# Fitting an antibody to the J domain of yeast DnaJ-like protein 1

How can an antibody grip a mostly helical surface that mixes charged side chains with aromatic and aliphatic ones? Charges need partners, hydrophobic patches need cover, and the loops must supply both without crowding. The target here is the J domain of Saccharomyces cerevisiae DnaJ-like protein 1. All structures and outcomes are computed, not measured.

Target: DTEYYDLLGVSTTASSIEIKKAYRKKSIQEHPDKNPNDPTATERFQAISEAYQVLGDDDLRAKYDKYGRK

Starting antibody Fv: VH: EVQLQQSGPELEKPGASVKISCKASGYNFAADDMNWVKQSNGKSLEWIGNIDTDGDYISYNQKFKGRATLTVDKSSSTAYMQLKSLTSEDSAVYYCARSLGPFTPFDYWGQGTTLTVSS VL: DIQMTQSPASLSASVGETVTITCRASKNIYNSVAWYQQKQGKSPQLLVYNAKRLKEGVPSRFSGSGSGTQFSLKINSLQPEDFGSYYCQHSYYFVSTFGGGTKLEIK

Folding the sequences together gives this model.
Amino acid sequence: DTEYYDLLGVSTTASSIEIKKAYRKKSIQEHPDKNPNDPTATERFQAISEAYQVLGDDDLRAKYDKYGRK
Amino acid sequence: EVQLQQSGPELEKPGASVKISCKASGYNFAADDMNWVKQSNGKSLEWIGNIDTDGDYISYNQKFKGRATLTVDKSSSTAYMQLKSLTSEDSAVYYCARSLGPFTPFDYWGQGTTLTVSS
Amino acid sequence: DIQMTQSPASLSASVGETVTITCRASKNIYNSVAWYQQKQGKSPQLLVYNAKRLKEGVPSRFSGSGSGTQFSLKINSLQPEDFGSYYCQHSYYFVSTFGGGTKLEIK
């Protein structure tokens, strides 16, 4: 399962720093306040946030890499 | 085991400055952000600001703008909060708290540092 | 800045009861709410994030709900160790704010 990596636009082997930088860039760019006329902005921002809640935590990332989104 | 160890209690006079440290261990300090929070007299928690580990992104609560300065030392995995022009209203417990980046909650907190400002 | 209005400010309940604490945001914060528990003499601890997700290790008697501007933390079958203070927090915008807190006292 690579969905979270795809949402952040990073390799499955990305370092924690690469993930953090990708999250910072994507979350700021996709923030609904930066996209007020886009009806999908909230859904995309929430998906990016969920991906990072997992990939930005070493323990949760290890579980995701092993078991997927469960 | 994420741990945030703060420096010890501070006693200061009005008009002085204080610098509180927060040493991180058990995680990759370079990947996460550090936040500072004030708690006084049973009042709600007040967010002071956020700093990333490179010091490139720093946000402050307007109430602390110009008085609080957030810095980091990556080599020692330590974050600092300096507060100047102290008044008795600055007497409080100050916490550092880790977040995983912008728009994320504070998942680990330091033990707190008590600051007493009295003449 | 976004205001987080938390209620009640204090709450007294018996062991075994179910209690609900609410938090209202002055602007749409979608699901970007966290809840913290602070026991006396201790640092706050994260219970719930993204409005509904329990942090690993938090007992299932805690649950979060809500979206937009109205949010709740529910504690089912209250236990003696649950007394203390509870805080909501938004993390939707670049500047974060906390609710005023709820002191939960066990009868």
């Amino acid at each position: 399962d690579t969905e979270y990596y795809d949402l952040l636009g990073v390799s499955t082997t990305a370092s924690s720093i690469e993930i953090k930088k990708a999250y910072r860039k994507k979350s700021i760019q996709e923030h609904p306040d930066k996209n007020p006329n886009d009806p999908t902005a909230t859904e995309r921002f929430q998906a990016i946030s969920e991906a990072y809640q997992v990939l930005g935590d070493d323990d949760l990332r290890a579980k995701y890499d092993k078991y997927g989104r469960k | 085991e994420v741990q945030l160890q703060q420096s010890g209690p501070e006693l200061e006079k009005p008009g002085a400055s204080v610098k509180i440290s927060c040493k991180a261990s058990g995680y990759n300090f370079a990947a996460d952000d550090m936040n500072w929070v004030k708690q006084s007299n049973g009042k709600s928690l007040e967010w002071i600001g956020n700093i990333d580990t490179d010091g490139d992104y720093i946000s402050y609560n307007q109430k602390f703008k110009g008085r609080a300065t957030l810095t980091v030392d990556k080599s020692s995995s330590t974050a600092y909060m300096q507060l100047k022009s102290l008044t008795s209203e600055d007497s409080a417990v100050y916490y550092c708290a880790r977040s995983l980046g912008p728009f994320t909650p504070f998942d680990y907190w330091g033990q707190g540092t008590t600051l007493t400002v009295s003449s | 800045d976004i205001q987080m209005t938390q209620s009640p400010a204090s709450l007294s309940a018996s062991v075994g009861e179910t209690v609900t604490i609410t938090c209202r945001a002055s602007k749409n914060i979608y699901n970007s709410v966290a809840w913290y528990q602070q026991k006396q003499g201790k640092s706050p601890q994260l219970l719930v994030y993204n409005a509904k997700r329990l942090k690993e290790g938090v007992p299932s008697r805690f649950s979060g709900s809500g979206s937009g501007t109205q949010f709740s933390l529910k504690i089912n079958s209250l236990q003696p160790e649950d007394f203390g203070s509870y805080y909501c927090q938004h993390s939707y915008y670049f500047v974060s704010t906390f609710g005023g807190g709820t002191k939960l006292e066990i009868k």

H: and L: mark the antibody's heavy and light chains, each numbered sequentially; residues without a prefix belong to the target.

## Trial 1

In CDR-L3, L:Tyr92 touches Phe45 and makes a backbone hydrogen bond to His31, while H:Asp107 has no lasting contact. What follows from L:Y92K with H:D107N?

The modelled interface deteriorates, so the starting design stays. L:Lys92 forms a salt bridge with Asp33 but loses both tyrosine contacts, and H:Asn107 remains uninvolved. An exposed ion pair may be poor compensation for a well-seated ring.

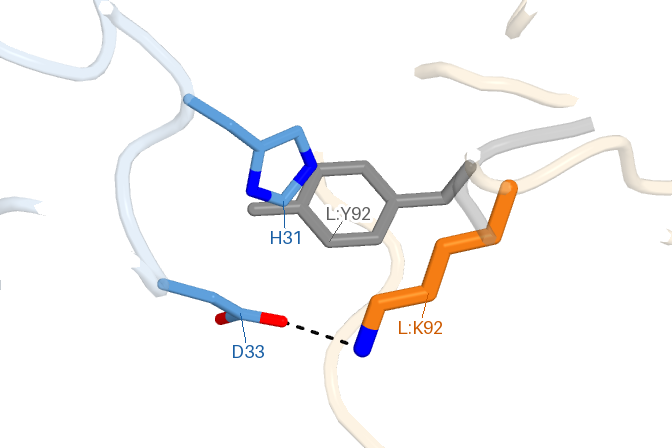
L:Y92K near His31 and Asp33, with the old binder laid onto the new pose; old side chains are gray, new ones orange and target residues blue. Only one of the repeated predictions is pictured each time, with dashes for its possible hydrogen bonds; the text goes by what most predictions agree on, which may be fewer bonds.

## Trial 2

H:Gly55 in CDR-H2 makes no consistent contact, and H:Pro102 in CDR-H3 rests on Tyr23 and Arg24. How do H:G55E and H:P102I fare?

They are predicted to strengthen binding and are carried forward. H:Glu55 pairs with Lys21, while H:Ile102 keeps the backbone hydrogen bond to Tyr23 and lies against Arg24 and Ile28. H:Arg98 gains a salt bridge to Asp57, although H:Asp33 loses one to Arg24. Charge matching and hydrophobic cover could both contribute.

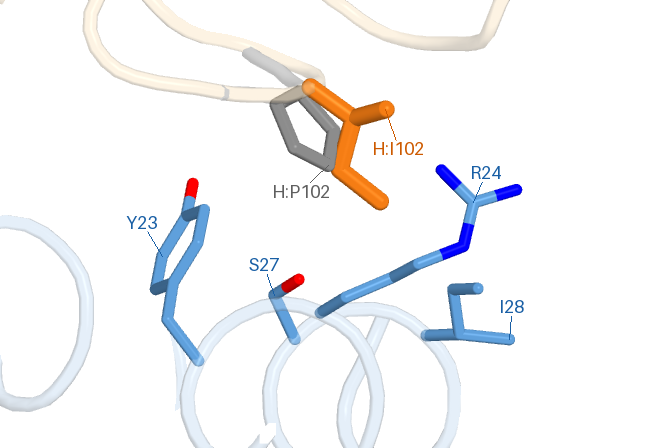
H:P102I beside Tyr23, Arg24, Ser27 and Ile28.

## Trial 3

H:Phe103 sits among Ser27, Ile28, His31 and Phe45; L:Asn50 grazes Ser49, Glu50 and Gln53; L:Tyr93 leans on His31. What do H:F103L, L:N50S and L:Y93F do?

The trio is predicted to be very harmful. No reliable binding arrangement emerges, so new contacts cannot be read. Leucine may fill the phenylalanine's site poorly, but the other mutations could share the blame.

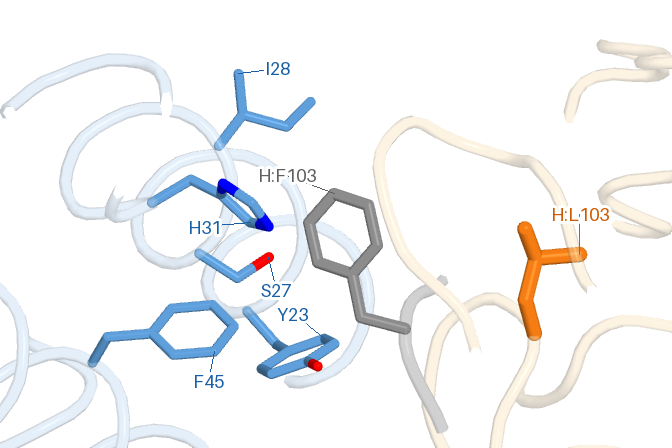
H:F103L near Tyr23, Ser27, Ile28, His31 and Phe45, with the variant laid onto the earlier pose.

## Trial 4

H:Ile102 covers Arg24 and Ile28, L:Tyr30 covers Pro32 and Thr42, and L:Phe94 meets Ile28. What happens with H:I102A, L:Y30G and L:F94Q?

These mutations are predicted to destabilize the complex. The antibody shifts: H:Ala102 makes a backbone hydrogen bond to Tyr52, while L:Gly30 and L:Gln94 only brush the target. New salt bridges to Arg24 apparently cannot make up for the lost nonpolar surface.

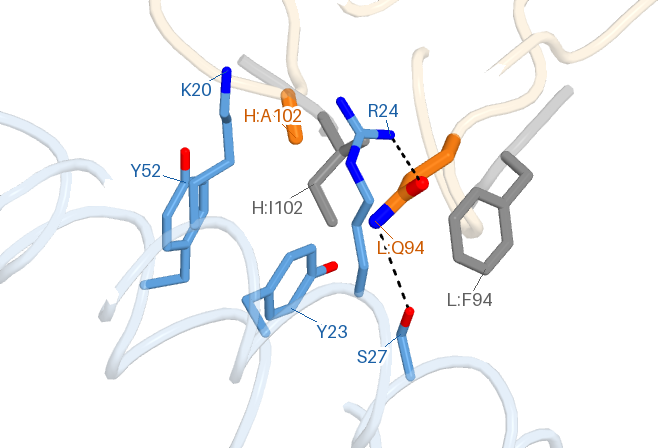
H:I102A and L:F94Q near Lys20, Tyr23, Arg24, Ser27 and Tyr52, with the old binder laid onto the new pose.

## Trial 5

H:Asn28 hydrogen-bonds to Ser16, H:Gly101 skims Tyr52, and L:Lys27 pairs with Asp33. How does the complex respond to H:N28V, H:G101N and L:K27F?

Predicted binding weakens sharply, and the antibody's placement becomes uncertain. Valine and phenylalanine cannot reproduce the polar contacts, and asparagine may crowd the glycine's space; these possible causes cannot be separated.

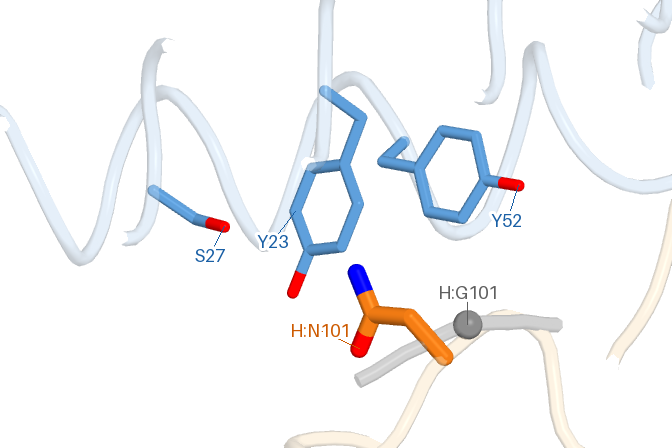
H:G101N near Tyr23, Ser27 and Tyr52, with the variant laid onto the earlier pose.

## Trial 6

H:Asp33 forms a salt bridge with Lys20, H:Phe103 lies between Ser27 and Phe45, and L:Tyr30 touches Pro32 and Thr42. What comes of H:D33Y, H:F103W and L:Y30N?

The modelled interface deteriorates badly, leaving no trustworthy geometry. Removing a counter-charge, enlarging one ring and removing another could each be costly.

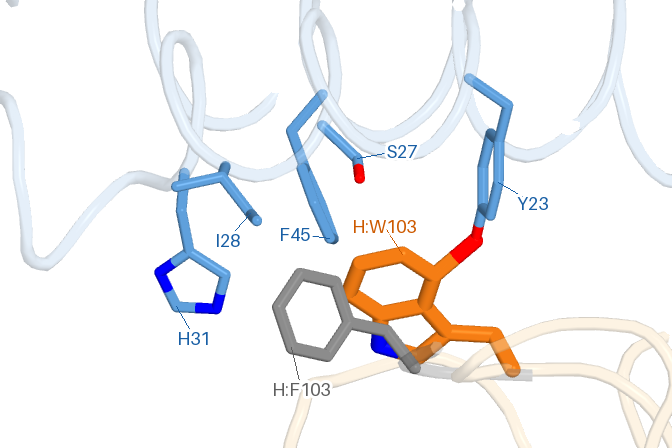
H:F103W with Tyr23, Ser27, Ile28, His31 and Phe45.

## Trial 7

H:Leu100 lies along Tyr52, Gln53, Gly56 and Asp57, framework residue L:Tyr49 touches Gln53, and H:Phe103 adjoins His31 and Phe45. What is the effect of H:L100I, H:F103L and L:Y49F?

They are predicted to destabilize the complex severely, and no dependable pose results. H:F103L has now appeared in two large losses, which casts suspicion on it, though isoleucine's branching near the backbone could also disturb CDR-H3.

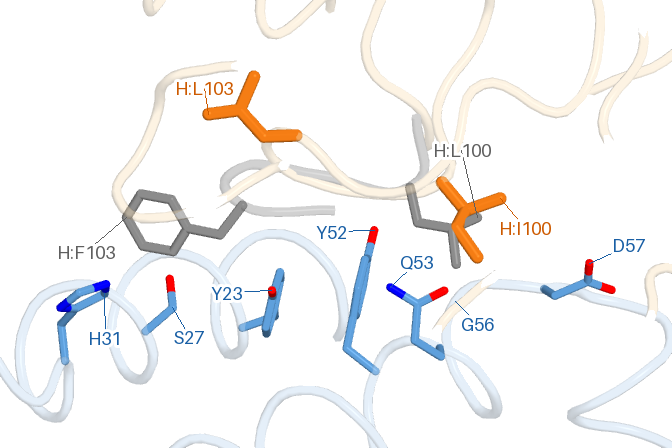
H:L100I and H:F103L with Tyr23, Ser27, His31, Tyr52, Gln53, Gly56 and Asp57.

## Trial 8

H:Asp32 in CDR-H1 hydrogen-bonds through its backbone to Lys20, and L:Ser91 has no regular target partner. What do H:D32H and L:S91V bring?

The pair is predicted to be helpful and joins the best design so far. Yet H:His32 only grazes Lys20 and Gly56, and L:Val91 contacts nothing consistently. Nearby, L:Tyr92 gains Pro32 and L:Tyr93 hydrogen-bonds to Asp33, while the H:Arg98 salt bridge disappears. Direct contacts do not explain the gain; the loops may settle differently.

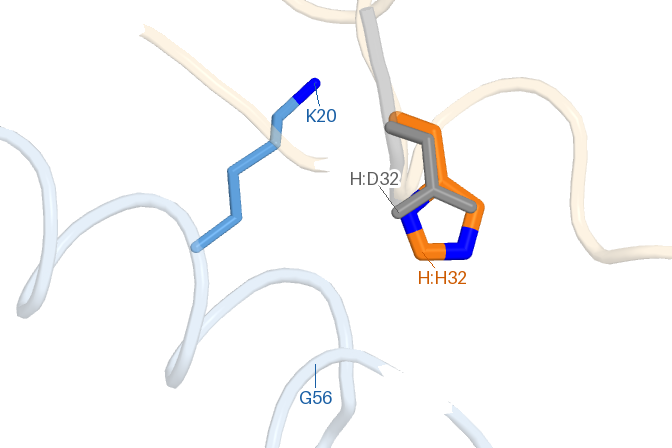
H:D32H beside Lys20 and Gly56.

## Trial 9

H:Ala31 touches Ser16, and H:Leu100 spans Tyr52, Gln53 and Gly56. How do the larger side chains of H:A31Y and H:L100F fare?

They are predicted to weaken binding greatly. H:Tyr31 adds Ile17, but H:Phe100 retains only Tyr52; H:Ala30 loses Ile17 and L:Tyr49 loses Gln53. The rings may hold their neighbours away from the target.

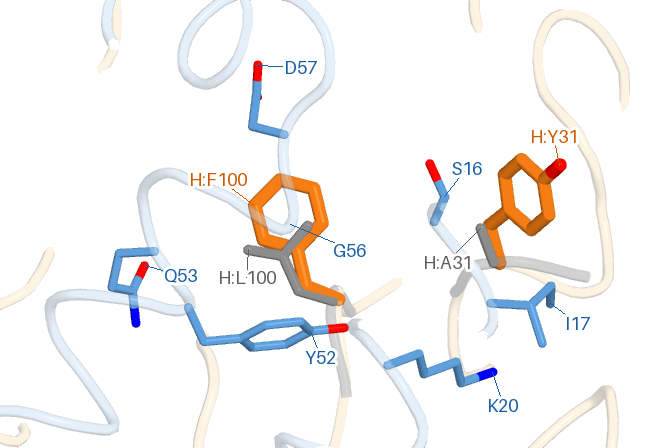
H:L100F and H:A31Y with Ser16, Ile17, Lys20, Tyr52, Gln53, Gly56 and Asp57.

## Trial 10

H:Ala30 meets Ile17 and Lys20; in CDR-L1, L:Tyr30 covers Pro32 and Thr42, and L:Ser32 just reaches Phe45. What results from H:A30L, L:Y30L and L:S32F?

The modelled interface improves, and all three are kept. H:Leu30 preserves the alanine's contacts, L:Leu30 lies over Thr42, Phe45 and Gln46, and L:Phe32 settles against Phe45 and Ser49. Better burial of Phe45 plausibly outweighs some lost CDR-H3 contacts.

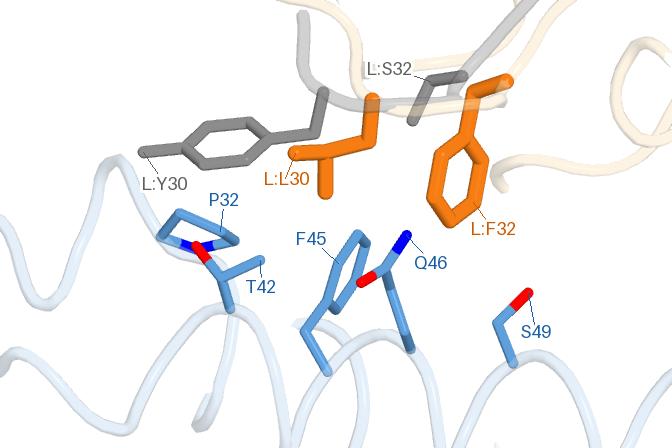
L:Y30L and L:S32F with Pro32, Thr42, Phe45, Gln46 and Ser49.

## Trial 11

H:Ile102 contacts Tyr23, Arg24 and Ile28, and H:Phe103 contacts Ser27, His31 and Phe45. Where do H:I102A and H:F103I lead?

The combination is predicted to be harmful. Both replacements make only glancing contact, and L:Leu30 loses Phe45. The smaller side chains probably leave the middle of the interface underfilled.

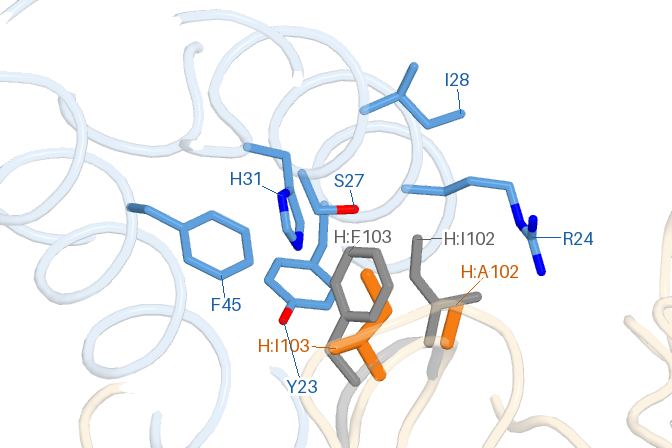
H:F103I and H:I102A with Tyr23, Arg24, Ser27, Ile28, His31 and Phe45.

## Trial 12

H:His32 now makes a backbone hydrogen bond to Lys20, H:Asp107 stays off the target, and L:Tyr93 rests on His31. What about H:H32Y, H:D107N and L:Y93S?

They are predicted to be harmless, but offer no gain and are not kept. H:Tyr32 retains the Lys20 bond and adds hydrogen bonds to Asp58, while L:Ser93 and H:Asn107 lack persistent contacts. Gains and losses may cancel. Tolerance of H:D107N here points toward L:Y92K as the problem in trial 1.

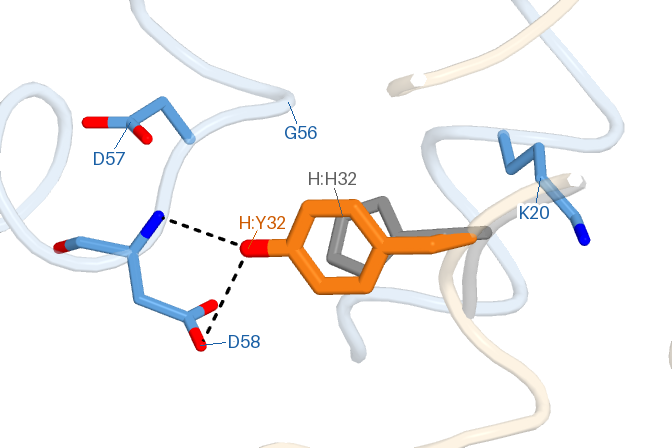
H:H32Y with Lys20, Gly56, Asp57 and Asp58.

## Trial 13

L:Lys27 pairs with Asp33, and L:Tyr92 both touches and hydrogen-bonds to His31 and Asp33. What do L:K27R and L:Y92D produce?

The modelled interface deteriorates greatly. Neither new residue holds onto the target, and L:Leu30 and L:Tyr93 lose contacts too. Arginine preserves the charge, so the likelier cause is replacing a ring with a carboxylate that Asp33 could repel.

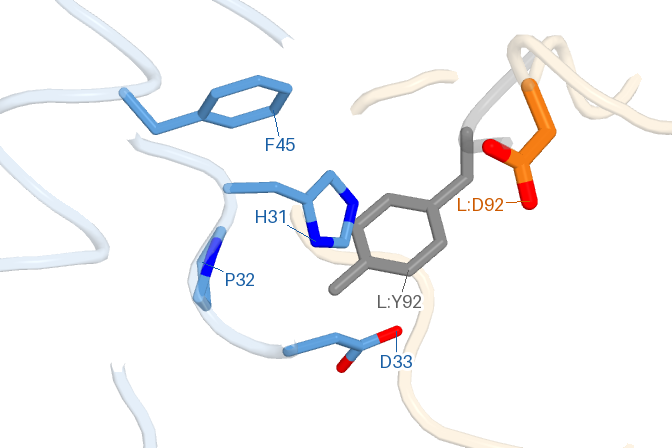
L:Y92D with His31, Pro32, Asp33 and Phe45.

## Trial 14

H:Leu30 touches Ile17, H:His32 bonds to Lys20, and L:Phe32 covers Phe45 and Ser49. How do H:L30A, H:H32Y and L:F32Y compare?

Predicted binding is essentially unchanged, so the best design so far stands. Both heavy-chain positions keep their contacts, and L:Tyr32 adds Gln46 and a hydrogen bond to Ser49, while a few contacts elsewhere lapse. Either ring seems to suit this patch, and H:Leu30 may have contributed little in trial 10.

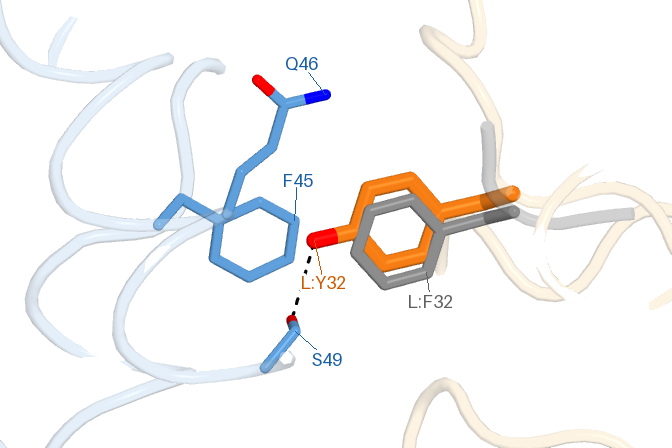
L:F32Y with Phe45, Gln46 and Ser49.

## Trial 15

H:Asp54 forms a salt bridge with Lys21, and L:Leu30 covers Thr42, Phe45 and Gln46. What follows from H:D54Y and L:L30I?

The modelled interface holds level, and neither mutation is adopted. H:Tyr54 lies against Ile17 and Lys21, perhaps replacing charge attraction with nonpolar contact. L:Ile30 gives up Phe45, which L:Tyr92 picks up.

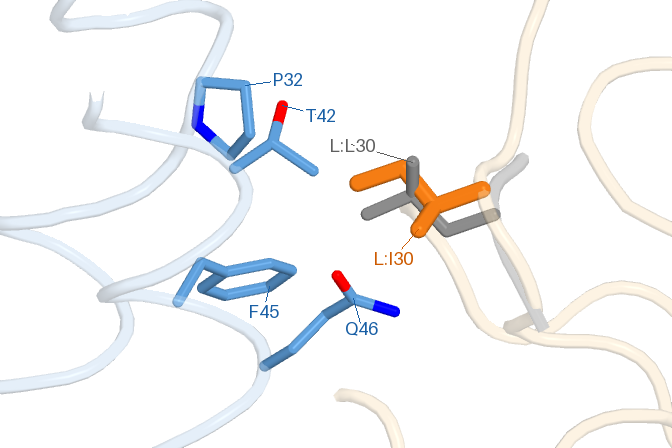
L:L30I with Pro32, Thr42, Phe45 and Gln46.

## Trial 16

H:Tyr57 rests on Arg24, L:Tyr93 on His31 and L:Phe94 on Ile28. What happens when H:Y57N, L:Y93K and L:F94A remove these rings?

The set is predicted to be neutral and is not retained. H:Asn57 just brushes Arg24 and L:Ala94 loses contact, but L:Lys93 pairs with Asp33. These rings appear dispensable, at least with that salt bridge in exchange.

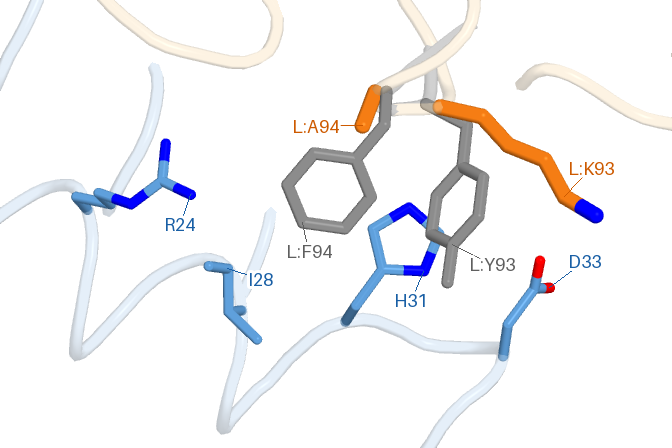
L:Y93K and L:F94A with Arg24, Ile28, His31 and Asp33.

## Trial 17

H:Phe103 sits against Ser27, His31 and Phe45, and L:Asn31 skims Gln46. What is the outcome of H:F103W with L:N31I?

The pair is predicted to weaken binding. H:Trp103 keeps the phenylalanine's partners and adds Ile28, and L:Ile31 presses on Gln46, but L:Leu30 loses Phe45 and Gln46. Extra bulk at either position may displace a neighbour.

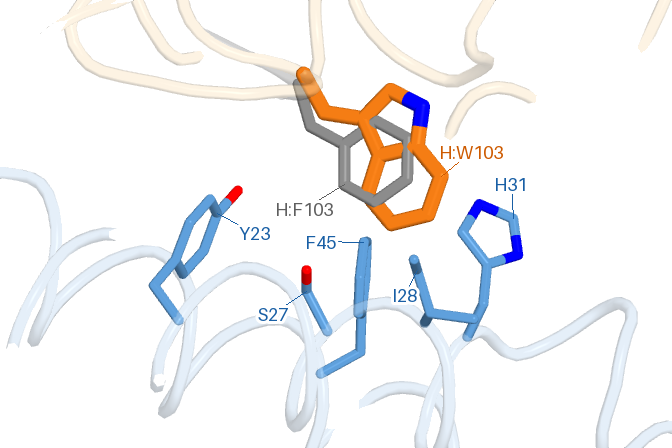
H:F103W with Tyr23, Ser27, Ile28, His31 and Phe45.

## Trial 18

L:Leu30 covers Thr42, Phe45 and Gln46, L:Tyr92 engages His31 and Asp33, and L:Tyr93 touches His31. How do L:L30Y, L:Y92F and L:Y93S fare?

They leave the predicted stability about the same and are not kept. L:Tyr30 trades Phe45 for Pro32, and L:Ser93 only grazes His31. L:Phe92 loses Asp33 but keeps His31 and adds Pro32, suggesting that the ring matters more than its hydroxyl.

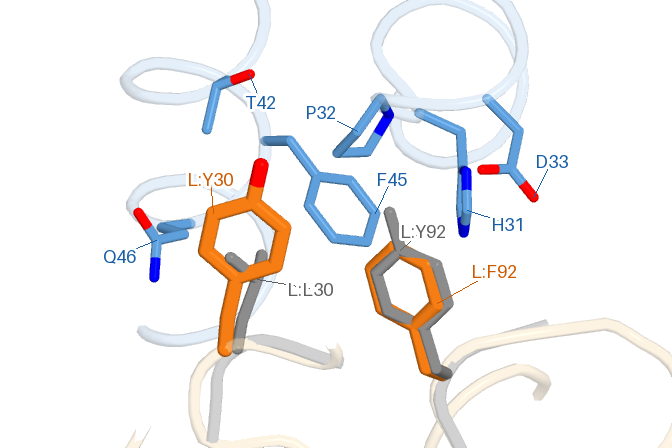
L:Y92F and L:L30Y with His31, Pro32, Asp33, Thr42, Phe45 and Gln46.

## What this target wants

The overall best design comes from trial 10 and combines H:A30L, H:D32H, H:G55E, H:P102I, L:Y30L, L:S32F and L:S91V. Its interface is modelled with confidence, and it is predicted to bind far better than the start.

Final design: VH: EVQLQQSGPELEKPGASVKISCKASGYNFLAHDMNWVKQSNGKSLEWIGNIDTDEDYISYNQKFKGRATLTVDKSSSTAYMQLKSLTSEDSAVYYCARSLGIFTPFDYWGQGTTLTVSS VL: DIQMTQSPASLSASVGETVTITCRASKNILNFVAWYQQKQGKSPQLLVYNAKRLKEGVPSRFSGSGSGTQFSLKINSLQPEDFGSYYCQHVYYFVSTFGGGTKLEIK

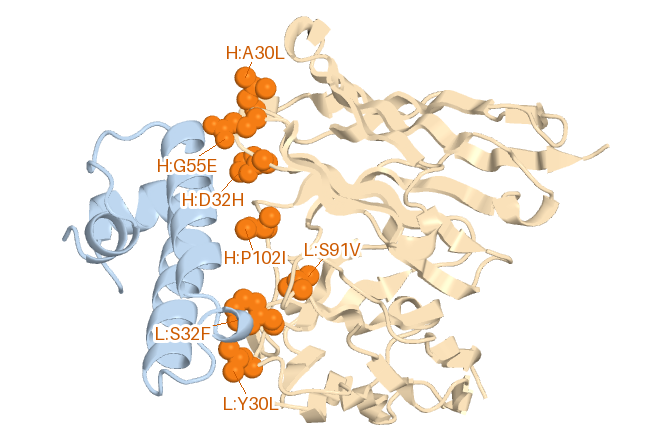
The whole final complex, with the target pale blue, the binder pale orange and side chains that differ from the start as orange spheres.

The predictions favor a closely fitted hydrophobic CDR-H3: H:Leu100 on Tyr52, H:Ile102 on Arg24 and Ile28, and H:Phe103 among Ser27, His31 and Phe45. On the light chain, they favor aromatic rings at L:32, against Phe45 and Ser49, and at L:92, against His31. Leucine, isoleucine or tyrosine can serve at L:30.

Around this core, the favored design matches charges: H:Asp33 and H:Asp52 face Lys20, H:Asp54 and H:Glu55 face Lys21, and L:Lys27 faces Asp33. Positions H:54, H:57, L:93 and L:94 appear more forgiving.

Because mutations come in groups, each single preference is an inference. With that caveat, the predictions favor avoiding a charge at L:92, alanine at H:102, added bulk at H:31 and H:100 together, and any of the tested replacements for H:Phe103.